Scientist: The target is a carboxymuconolactone decarboxylase-like domain-containing protein from Actinomycetes.

Target sequence: MGADMAKTKNAEQSITGLAQGDPDILETLTRMTEGTLERSGLDEKTFMLVRIAALVASDAAPVSYLANLGIAAETGLNLDQVVGTMVAVAPVVGTARITSAASNMTRAGVLGEKLREADLASAR

Starting minibinder: SEVVVFRPFELKERIERLDNGRSNIVLEIGGVITVTATVSPELAERVKEEARRLYREYERRRGQGPLRAALRFLRAVLRLFKRVIRENQ

The two are predicted to dock like this:
């Protein structure tokens, strides 16, 4: 059982990505996202801003913002546009939800910066 | 930090040899998504090479639609790992 426990712990410790999503679930969500992008008729940046608005409305956790903003960076999305999206939805979702979203996005930014610094340090 | 730091979409891969003769193939995508499979060293190398091929396809396609290219790449990698994990439990 010790070797099985160590093997299980390695798989579960490597599951930081799976704690953010199971590969089966992530593949399905990615396929659906690809399909909705195509059917929406929205340009890619607009599509991601709409998704960010939905994350704000649903009070998403910091890792959800980190994942979505990371992918959104490919579209050229910038901070002003993220803030502008939050302003646009504030009357609909309420100021408490906006405050929570701002906090979670800030925590996601700190998390992303720490991960980038670690990657740069290790990539030499 | 007052600025939201967007991580560039990139692939990092590594193979970690285990004491039991198997290997972990680990992919990090965009600094947030990490997928791992424990497989034979031979299969780990093949998965690494296929991931690199898929990433080169993404790089070629990103100019016409970077989000579409990234989603296609993510899906292909996740399907690869889904198959590898299922077949090597």
């Amino acid at each position: 059982m010790g070797a099985d426990m160590a093997k299980t712990k390695n798989a579960e410790q490597s599951i930081t990505g799976l704690a953010q999503g199971d590969p089966d679930i992530l593949e399905t969500l990615t396929r659906m996202t690809e399909g909705t992008l195509e059917r929406s008729g929205l340009d890619e940046k607009t599509f991601m801003l709409v998704r960010i608005a939905a994350l704000v409305a649903s009070d998403a956790a910091p890792v959800s913002y980190l994942a979505n903003l990371g992918i959104a960076a490919e579209t050229g999305l910038n901070l002003d546009q993220v803030v502008g999206t939050m302003v646009a939805v504030a009357p609909v979702v309420g100021t408490a939800r906006i405050t929570s979203a701002a906090s979670n996005m800030t925590r996601a930014g700190v998390l992303g910066e720490k991960l980038r610094e670690a990657d740069l340090a290790s990539a030499r | 930090s007052e600025v939201v730091v967007f991580r560039p979409f990139e692939l990092k891969e590594r193979i970690e040899r285990l004491d039991n003769g198997r290997s972990n193939i680990v992919l990090e995508i965009g600094g947030v998504i990490t997928v791992t499979a424990t497989v034979s060293p031979e299969l780990a190398e093949r998965v690494k090479e296929e991931a690199r091929r898929l990433y080169r396809e993404y790089e070629r396609r990103r100019g016409q639609g970077p989000l579409r290219a990234a989603l296609r790449f993510l899906r292909a990698v996740l399907r690869l790992f889904k198959r590898v994990i299922r077949e090597n439990q």

All structures and binding outcomes here are computed predictions, not assay measurements.

The first step is p.Arg62Lys, in the binder's first helix, where arginine forms a salt bridge with target Glu74. How does it affect binding?

Colleague: Favourably: predicted binding improves, and this becomes the baseline. Lysine keeps the positive charge but only grazes Glu74, so the contacts don't explain the gain.

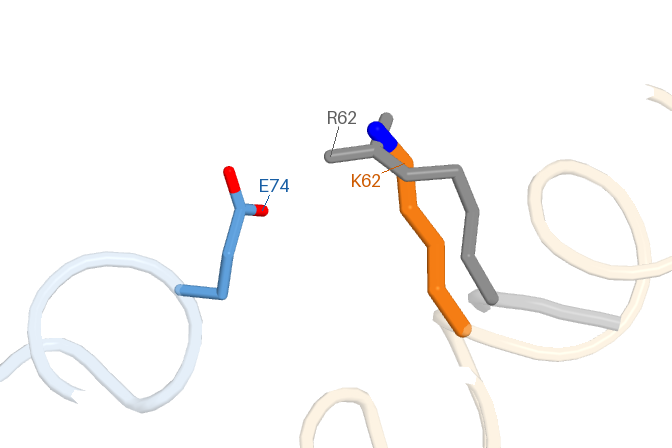
The edit p.Arg62Lys beside Glu74, with the old side chain gray, the new one orange and target residues blue. Each close-up shows one of several predicted models, with close polar atoms joined by dashes; a bond that most other predictions lack is treated as absent in the text.

Scientist: Binder Leu67, in the second helix, lies against target Leu37, Glu44, Phe47, Met48 and Ile71, with a backbone hydrogen bond to Glu44. Is p.Leu67Trp better, worse or equivalent?

Colleague: Far worse, by prediction. The binder no longer has a reliable modelled placement. Tryptophan's double ring may be too bulky for this mostly hydrophobic site.

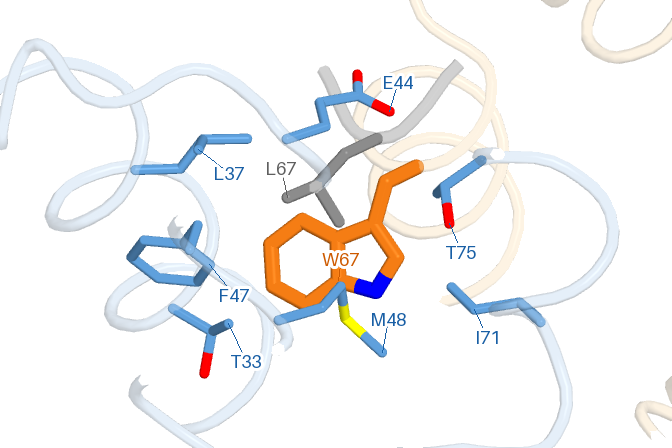
The edit p.Leu67Trp among target Leu37, Glu44, Phe47 and Met48.

Scientist: Does it bind better with p.Thr34Leu/p.Ile85Phe? Binder Thr34, in the third strand, grazes target Gln20, and Ile85, in the second helix, rests on target Pro23.

Colleague: No, it is predicted to be worse. Leu34 has no consistent contact, Phe85 stays on Pro23, and the binder shifts. Either larger side chain could be disturbing the fit.

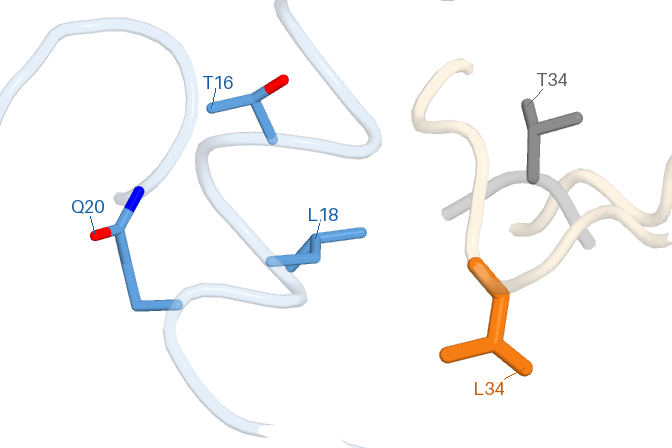
The edit p.Thr34Leu near target Thr16, Leu18 and Gln20.

Scientist: What is the effect of p.Phe9Tyr/p.Gly65Ser/p.Leu67Tyr? Binder loop residue Phe9 touches target Ile71 and Glu74, with a backbone hydrogen bond to the latter. Gly65, also in a loop, brushes target Glu44, and Leu67 occupies its hydrophobic site.

Colleague: Predicted binding suffers. Tyr9 loses that backbone bond, Ser65 hydrogen-bonds to Glu44, and Tyr67 adds target Thr75 to leucine's contacts. The binder also shifts, and no single edit can be blamed.

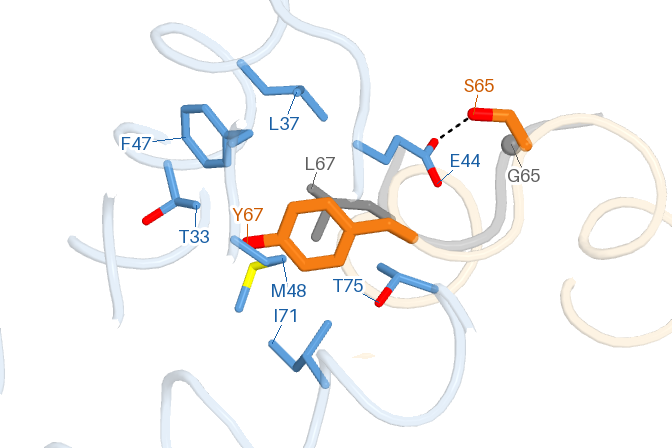
The edits p.Leu67Tyr and p.Gly65Ser near target Leu37, Glu44, Phe47 and Thr75.

Scientist: How does p.Val3Leu/p.Glu28Asn compare? Val3, in the binder's opening loop, touches target Gly109, while Glu28, in the second strand, has no lasting contact.

Colleague: It is predicted to be equivalent, so the baseline stays. Leu3 just reaches target Thr106, and Asn28 still has no partner. Both positions seem peripheral.

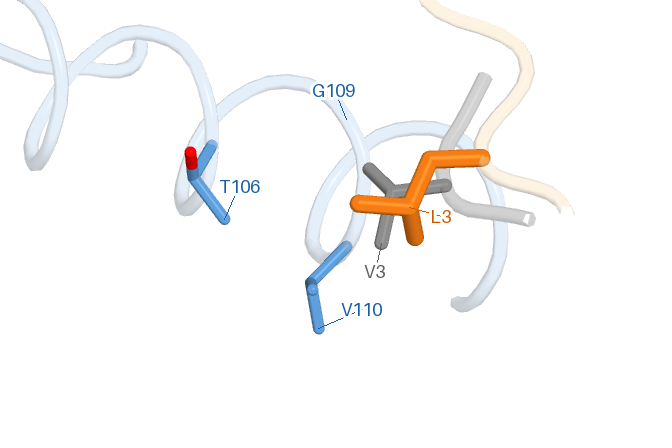
The edit p.Val3Leu near target Thr106, Gly109 and Val110.

Scientist: Leu78, in the binder's second helix, sits against target Pro23, Leu26 and Glu27. Does p.Leu78Phe improve binding?

Colleague: No, the prediction is about the same, and the baseline holds. The ring also reaches target Thr30, but the binder moves, making some contacts and breaking others. These may cancel out.

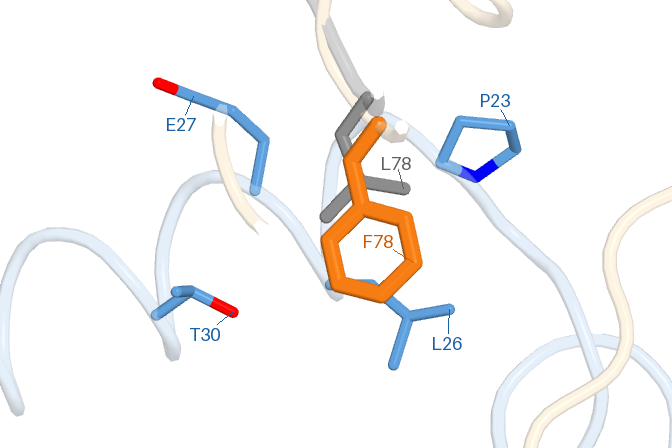
The edit p.Leu78Phe against target Pro23, Leu26, Glu27 and Thr30.

Scientist: What does p.Phe9Val do, given binder Phe9's contacts with target Ile71 and Glu74?

Colleague: Predicted binding is essentially unaltered, and the edit isn't kept. Valine retains Ile71 but loses Glu74, backbone bond included, so neither that bond nor the ring appears essential.

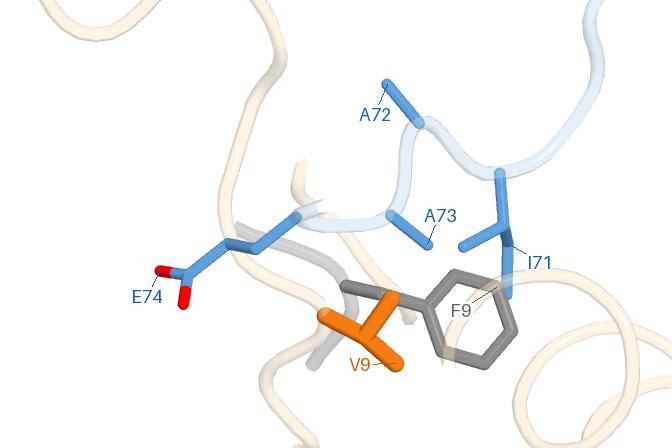
The edit p.Phe9Val beside target Ile71 and Glu74.

Scientist: How would you rate p.Phe9Tyr/p.Leu74Lys/p.Leu78Phe? Binder Phe9 and Leu78 have the contacts just described, and Leu74, in the second helix, touches target Thr30.

Colleague: A better binder in the predictions, and all three edits enter the baseline. Tyr9 keeps only Ile71, while Lys74 and Phe78 keep their predecessors' partners. Elsewhere, binder Tyr58 gains target Ile71 and binder Arg68 settles against target Glu44, which may help. Phe78 alone was neutral, but the credit can't be assigned further.

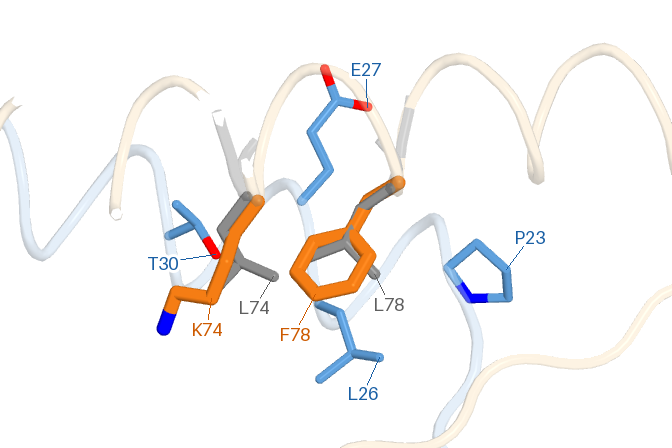
The edits p.Leu78Phe and p.Leu74Lys by target Pro23, Leu26, Glu27 and Thr30.

Scientist: Is binding better with p.Val5His/p.Leu67Asp? Binder loop residue Val5 grazes target Val110, and Leu67 lies against target Leu37, Glu44, Phe47 and Met48.

Colleague: No, far worse in the predictions. His5 gains a backbone hydrogen bond with target Gly112 and touches Leu115. Asp67 loses Phe47 and Met48 and puts a negative charge near Glu44. Repulsion and lost hydrophobic packing are plausible causes, although the edits aren't separated.

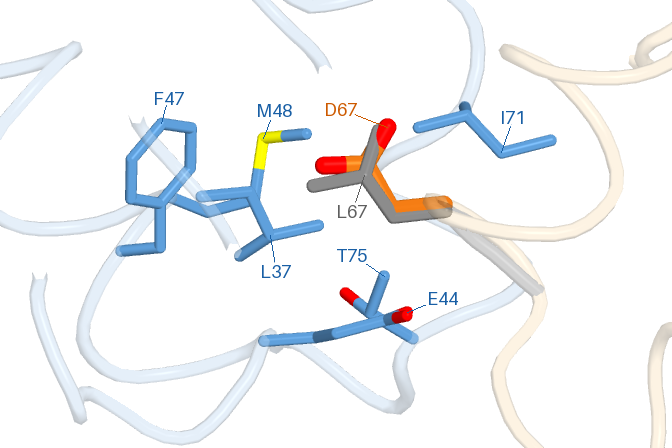
The edit p.Leu67Asp among target Leu37, Glu44, Phe47 and Met48.

Scientist: Arg86, late in the binder's second helix, has no regular target contact. What is the effect of p.Arg86Lys?

Colleague: Neutral, by prediction, and the baseline stays. Lysine finds no partner either, as one might expect when the charge is conserved outside the interface.

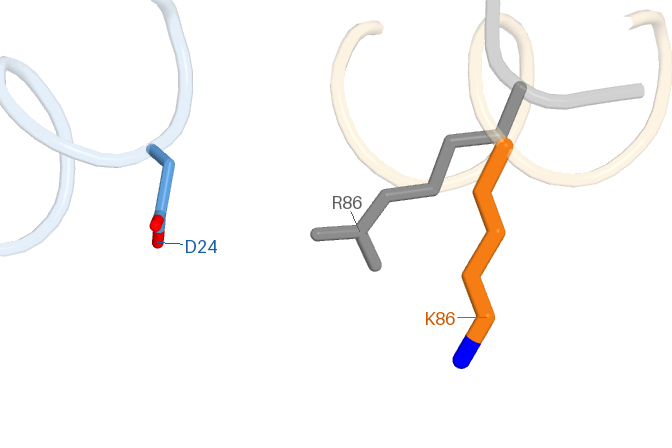
The edit p.Arg86Lys with target Asp24.

Scientist: Evaluate p.Ser1Gly/p.Leu67Met/p.Arg72Asp. The binder's terminal Ser1 has no stable contact, Leu67 sits in its hydrophobic site, and Arg72, in the same helix, brushes target Glu34.

Colleague: A worse binder, as modelled. Gly1 grazes target Glu117, and Met67 keeps leucine's contacts and adds target Ile71. Asp72 makes a backbone hydrogen bond to Glu34 but brings like charges together, and binder Arg68 loses its salt bridge with target Glu44. Electrostatics may be responsible, though no edit is isolated.

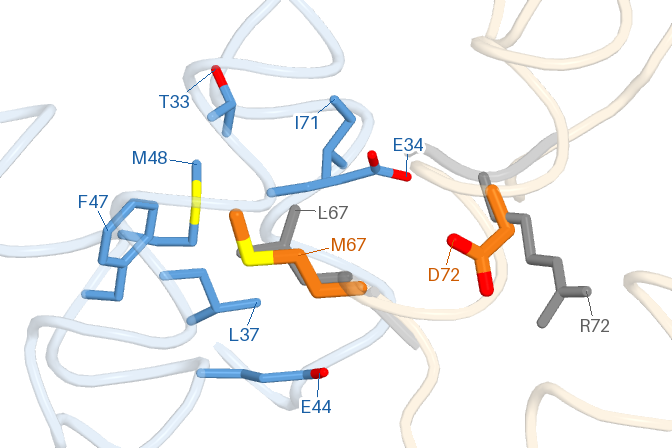
The edits p.Leu67Met and p.Arg72Asp near target Glu34, Leu37, Glu44 and Met48.

Scientist: Does p.Phe6Tyr/p.Thr34Val help? Binder loop residue Phe6 contacts target Ala72, Ala73, Leu77 and Val110. Thr34 now touches target Gln20 and hydrogen-bonds with Ala19, backbone to backbone.

Colleague: No, predicted binding is about the same, and neither edit is kept. Tyr6 moves to target Gly109, and Val34 only skims Gln20 and Gly21. The contacts don't explain why those losses cost so little.

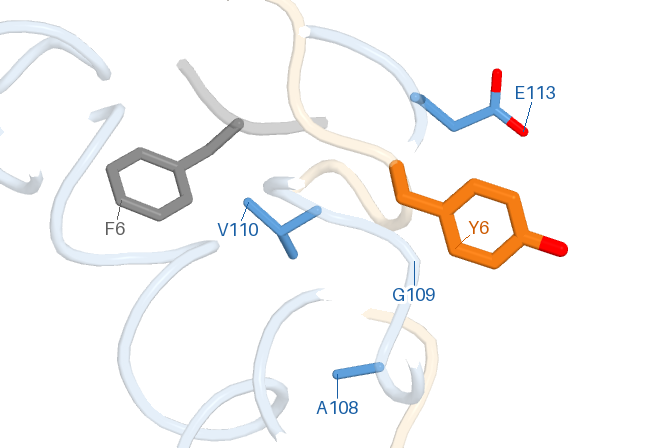
The edit p.Phe6Tyr near target Gly109 and Val110, with the old binder superimposed on the new pose.

Scientist: What about p.Thr34Glu/p.Phe78Ser/p.Phe81Leu? Binder Thr34 meets target Ala19 and Gln20, Phe78 covers Pro23, Leu26 and Glu27, and Phe81, a helical turn further on, rests on Pro23.

Colleague: Unfavourable: computed binding declines. Glu34 on the binder forms backbone bonds with target Ala19 and Gly21, and Leu81 keeps Pro23. However, binder Ser78 and Ile85 both lose that proline. Thinner hydrophobic cover there is a possible cause, though three edits came together.

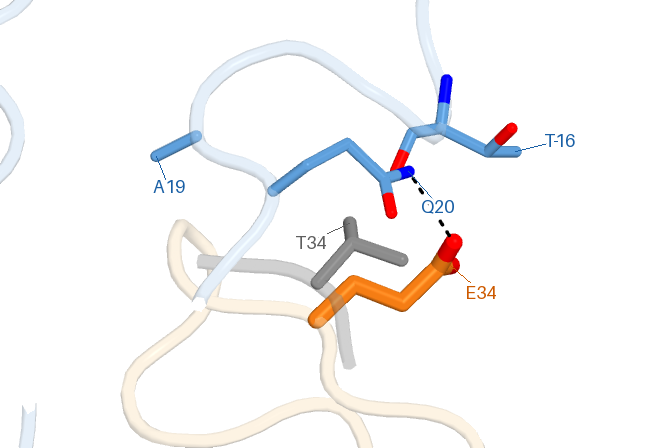
The edit p.Thr34Glu near target Thr16, Ala19 and Gln20.

Scientist: Is p.Val4Ser/p.Leu67Tyr better, worse or equivalent? Binder loop residue Val4 touches target Gly112, and Leu67 still lies against target Leu37, Glu44, Phe47 and Met48.

Colleague: Better, by prediction, and both edits join the baseline. Ser4 has no persistent contact. Tyr67 keeps leucine's partners and the backbone bond to Glu44, adding target Thr33 and Ile71. A single ring may fill the site more fully, but Tyr67 also appeared in a losing combination, so any benefit may depend on the accompanying edits.

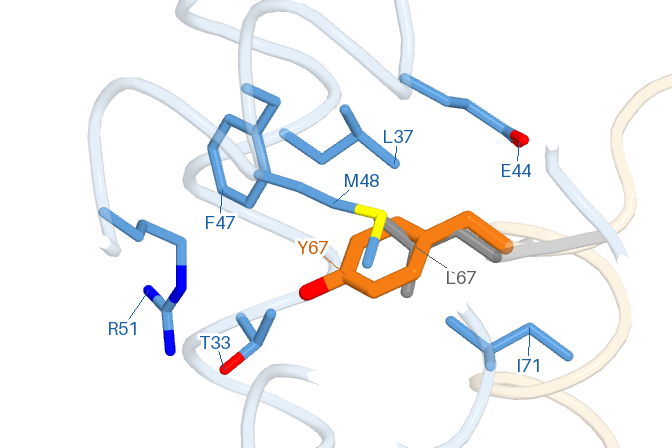
The edit p.Leu67Tyr among target Thr33, Leu37, Glu44, Phe47, Met48 and Ile71.

Scientist: Ala70, in the binder's second helix, touches target Ile71. Does p.Ala70Gln bind better?

Colleague: No, about the same in the predictions, so it isn't kept. Glutamine retains Ile71, while binder Tyr67 loses target Thr33. The longer side chain seems to fit without finding a new partner.

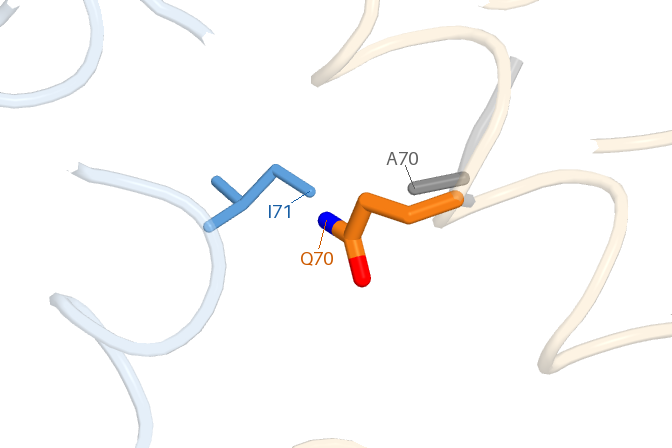
The edit p.Ala70Gln beside target Ile71.

Scientist: Lys82, in that same helix, forms salt bridges with target Asp24 and Glu27. What does p.Lys82Ala do?

Colleague: Predicted binding is unaltered, and the baseline stands. Alanine gives up both bridges and lies against target Pro23 and Asp24. Salt bridges exposed to water often contribute little, which may apply here.

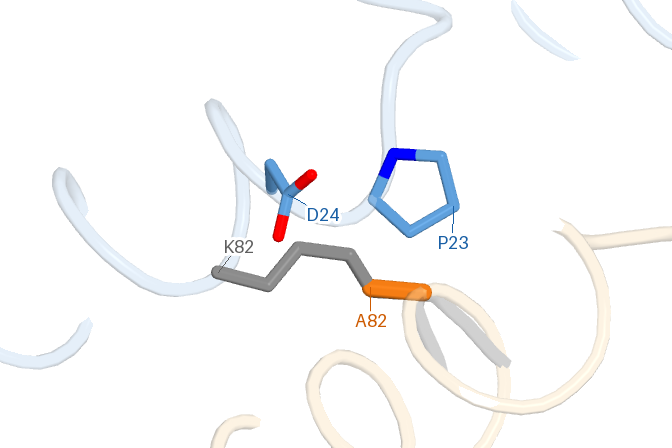
The edit p.Lys82Ala near target Pro23 and Asp24, with the old binder superimposed on the new pose.

Scientist: How does p.Gly65Ser compare on its own? That binder loop glycine brushes target Glu44.

Colleague: It is predicted to be equivalent, and isn't carried forward. Serine also just brushes Glu44, without its earlier hydrogen bond, and binder Arg68 loses its salt bridge there. A small side chain seems tolerated.

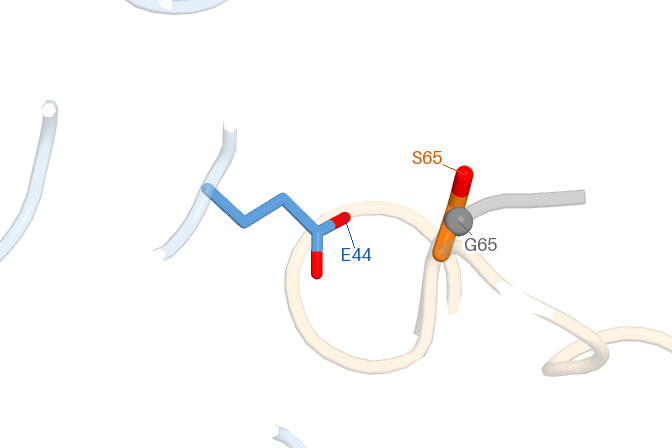
The edit p.Gly65Ser beside target Glu44.

Scientist: Is binding better with p.Ala70Gln/p.Phe81Met/p.Lys82Ala? Binder Ala70 touches target Ile71, Phe81 rests on Pro23, and Lys82 pairs with Asp24 and Glu27.

Colleague: No, it is predicted to be worse. Gln70 and Met81 keep their partners, while Ala82 again loses both bridges. The edits at 70 and 82 were each neutral alone, which casts suspicion on Met81, perhaps because a flat ring suits proline better. The combination could also be responsible.

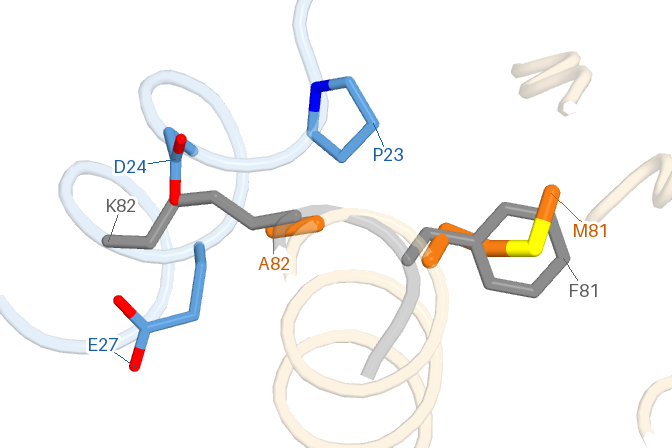
The edits p.Lys82Ala and p.Phe81Met near target Pro23, Asp24 and Glu27.

Scientist: Which design is best overall?

Colleague: The one carrying p.Val4Ser/p.Phe9Tyr/p.Arg62Lys/p.Leu67Tyr/p.Leu74Lys/p.Leu78Phe. It is predicted to bind far better than the start, with a confidently modelled interface.

Final sequence: SEVSVFRPYELKERIERLDNGRSNIVLEIGGVITVTATVSPELAERVKEEARRLYREYERRKGQGPYRAALRFKRAVFRLFKRVIRENQ

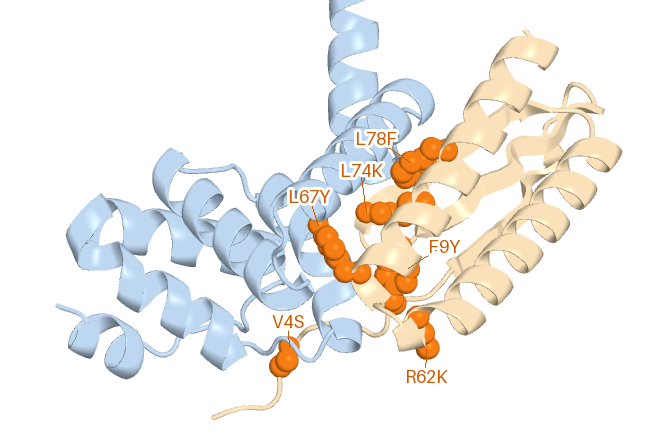
The final complex, with the target pale blue, the binder pale orange and side chains that differ from the start as orange spheres.

Scientist: So what does this target want from a binder?

Colleague: The predictions favour a second helix that lays hydrophobic side chains along the target. Binder position 67 suits leucine or, in the best design, tyrosine, against target Leu37, Phe47 and Met48. Binder Leu71 covers target Thr30 and Thr33, and Phe78, Phe81 and Ile85 surround target Pro23, with leucine also serving at 78.

Positive residues complement the acidic surface: in the final model, binder Lys62 pairs with target Glu74, Arg68 with Glu44, and Arg75 with Glu27 and Glu34. The bridges from binder Lys82 appear dispensable on their own. Binder Phe6, Tyr9 and Thr34 add contacts but tolerate some substitution.

The predictions argue against tryptophan at 67. Less certainly, because those edits came in groups, they also disfavour acidic residues at 67 or 72, beside the target's glutamates, and trimming the rings at 78 and 81 to serine or flexible aliphatic chains.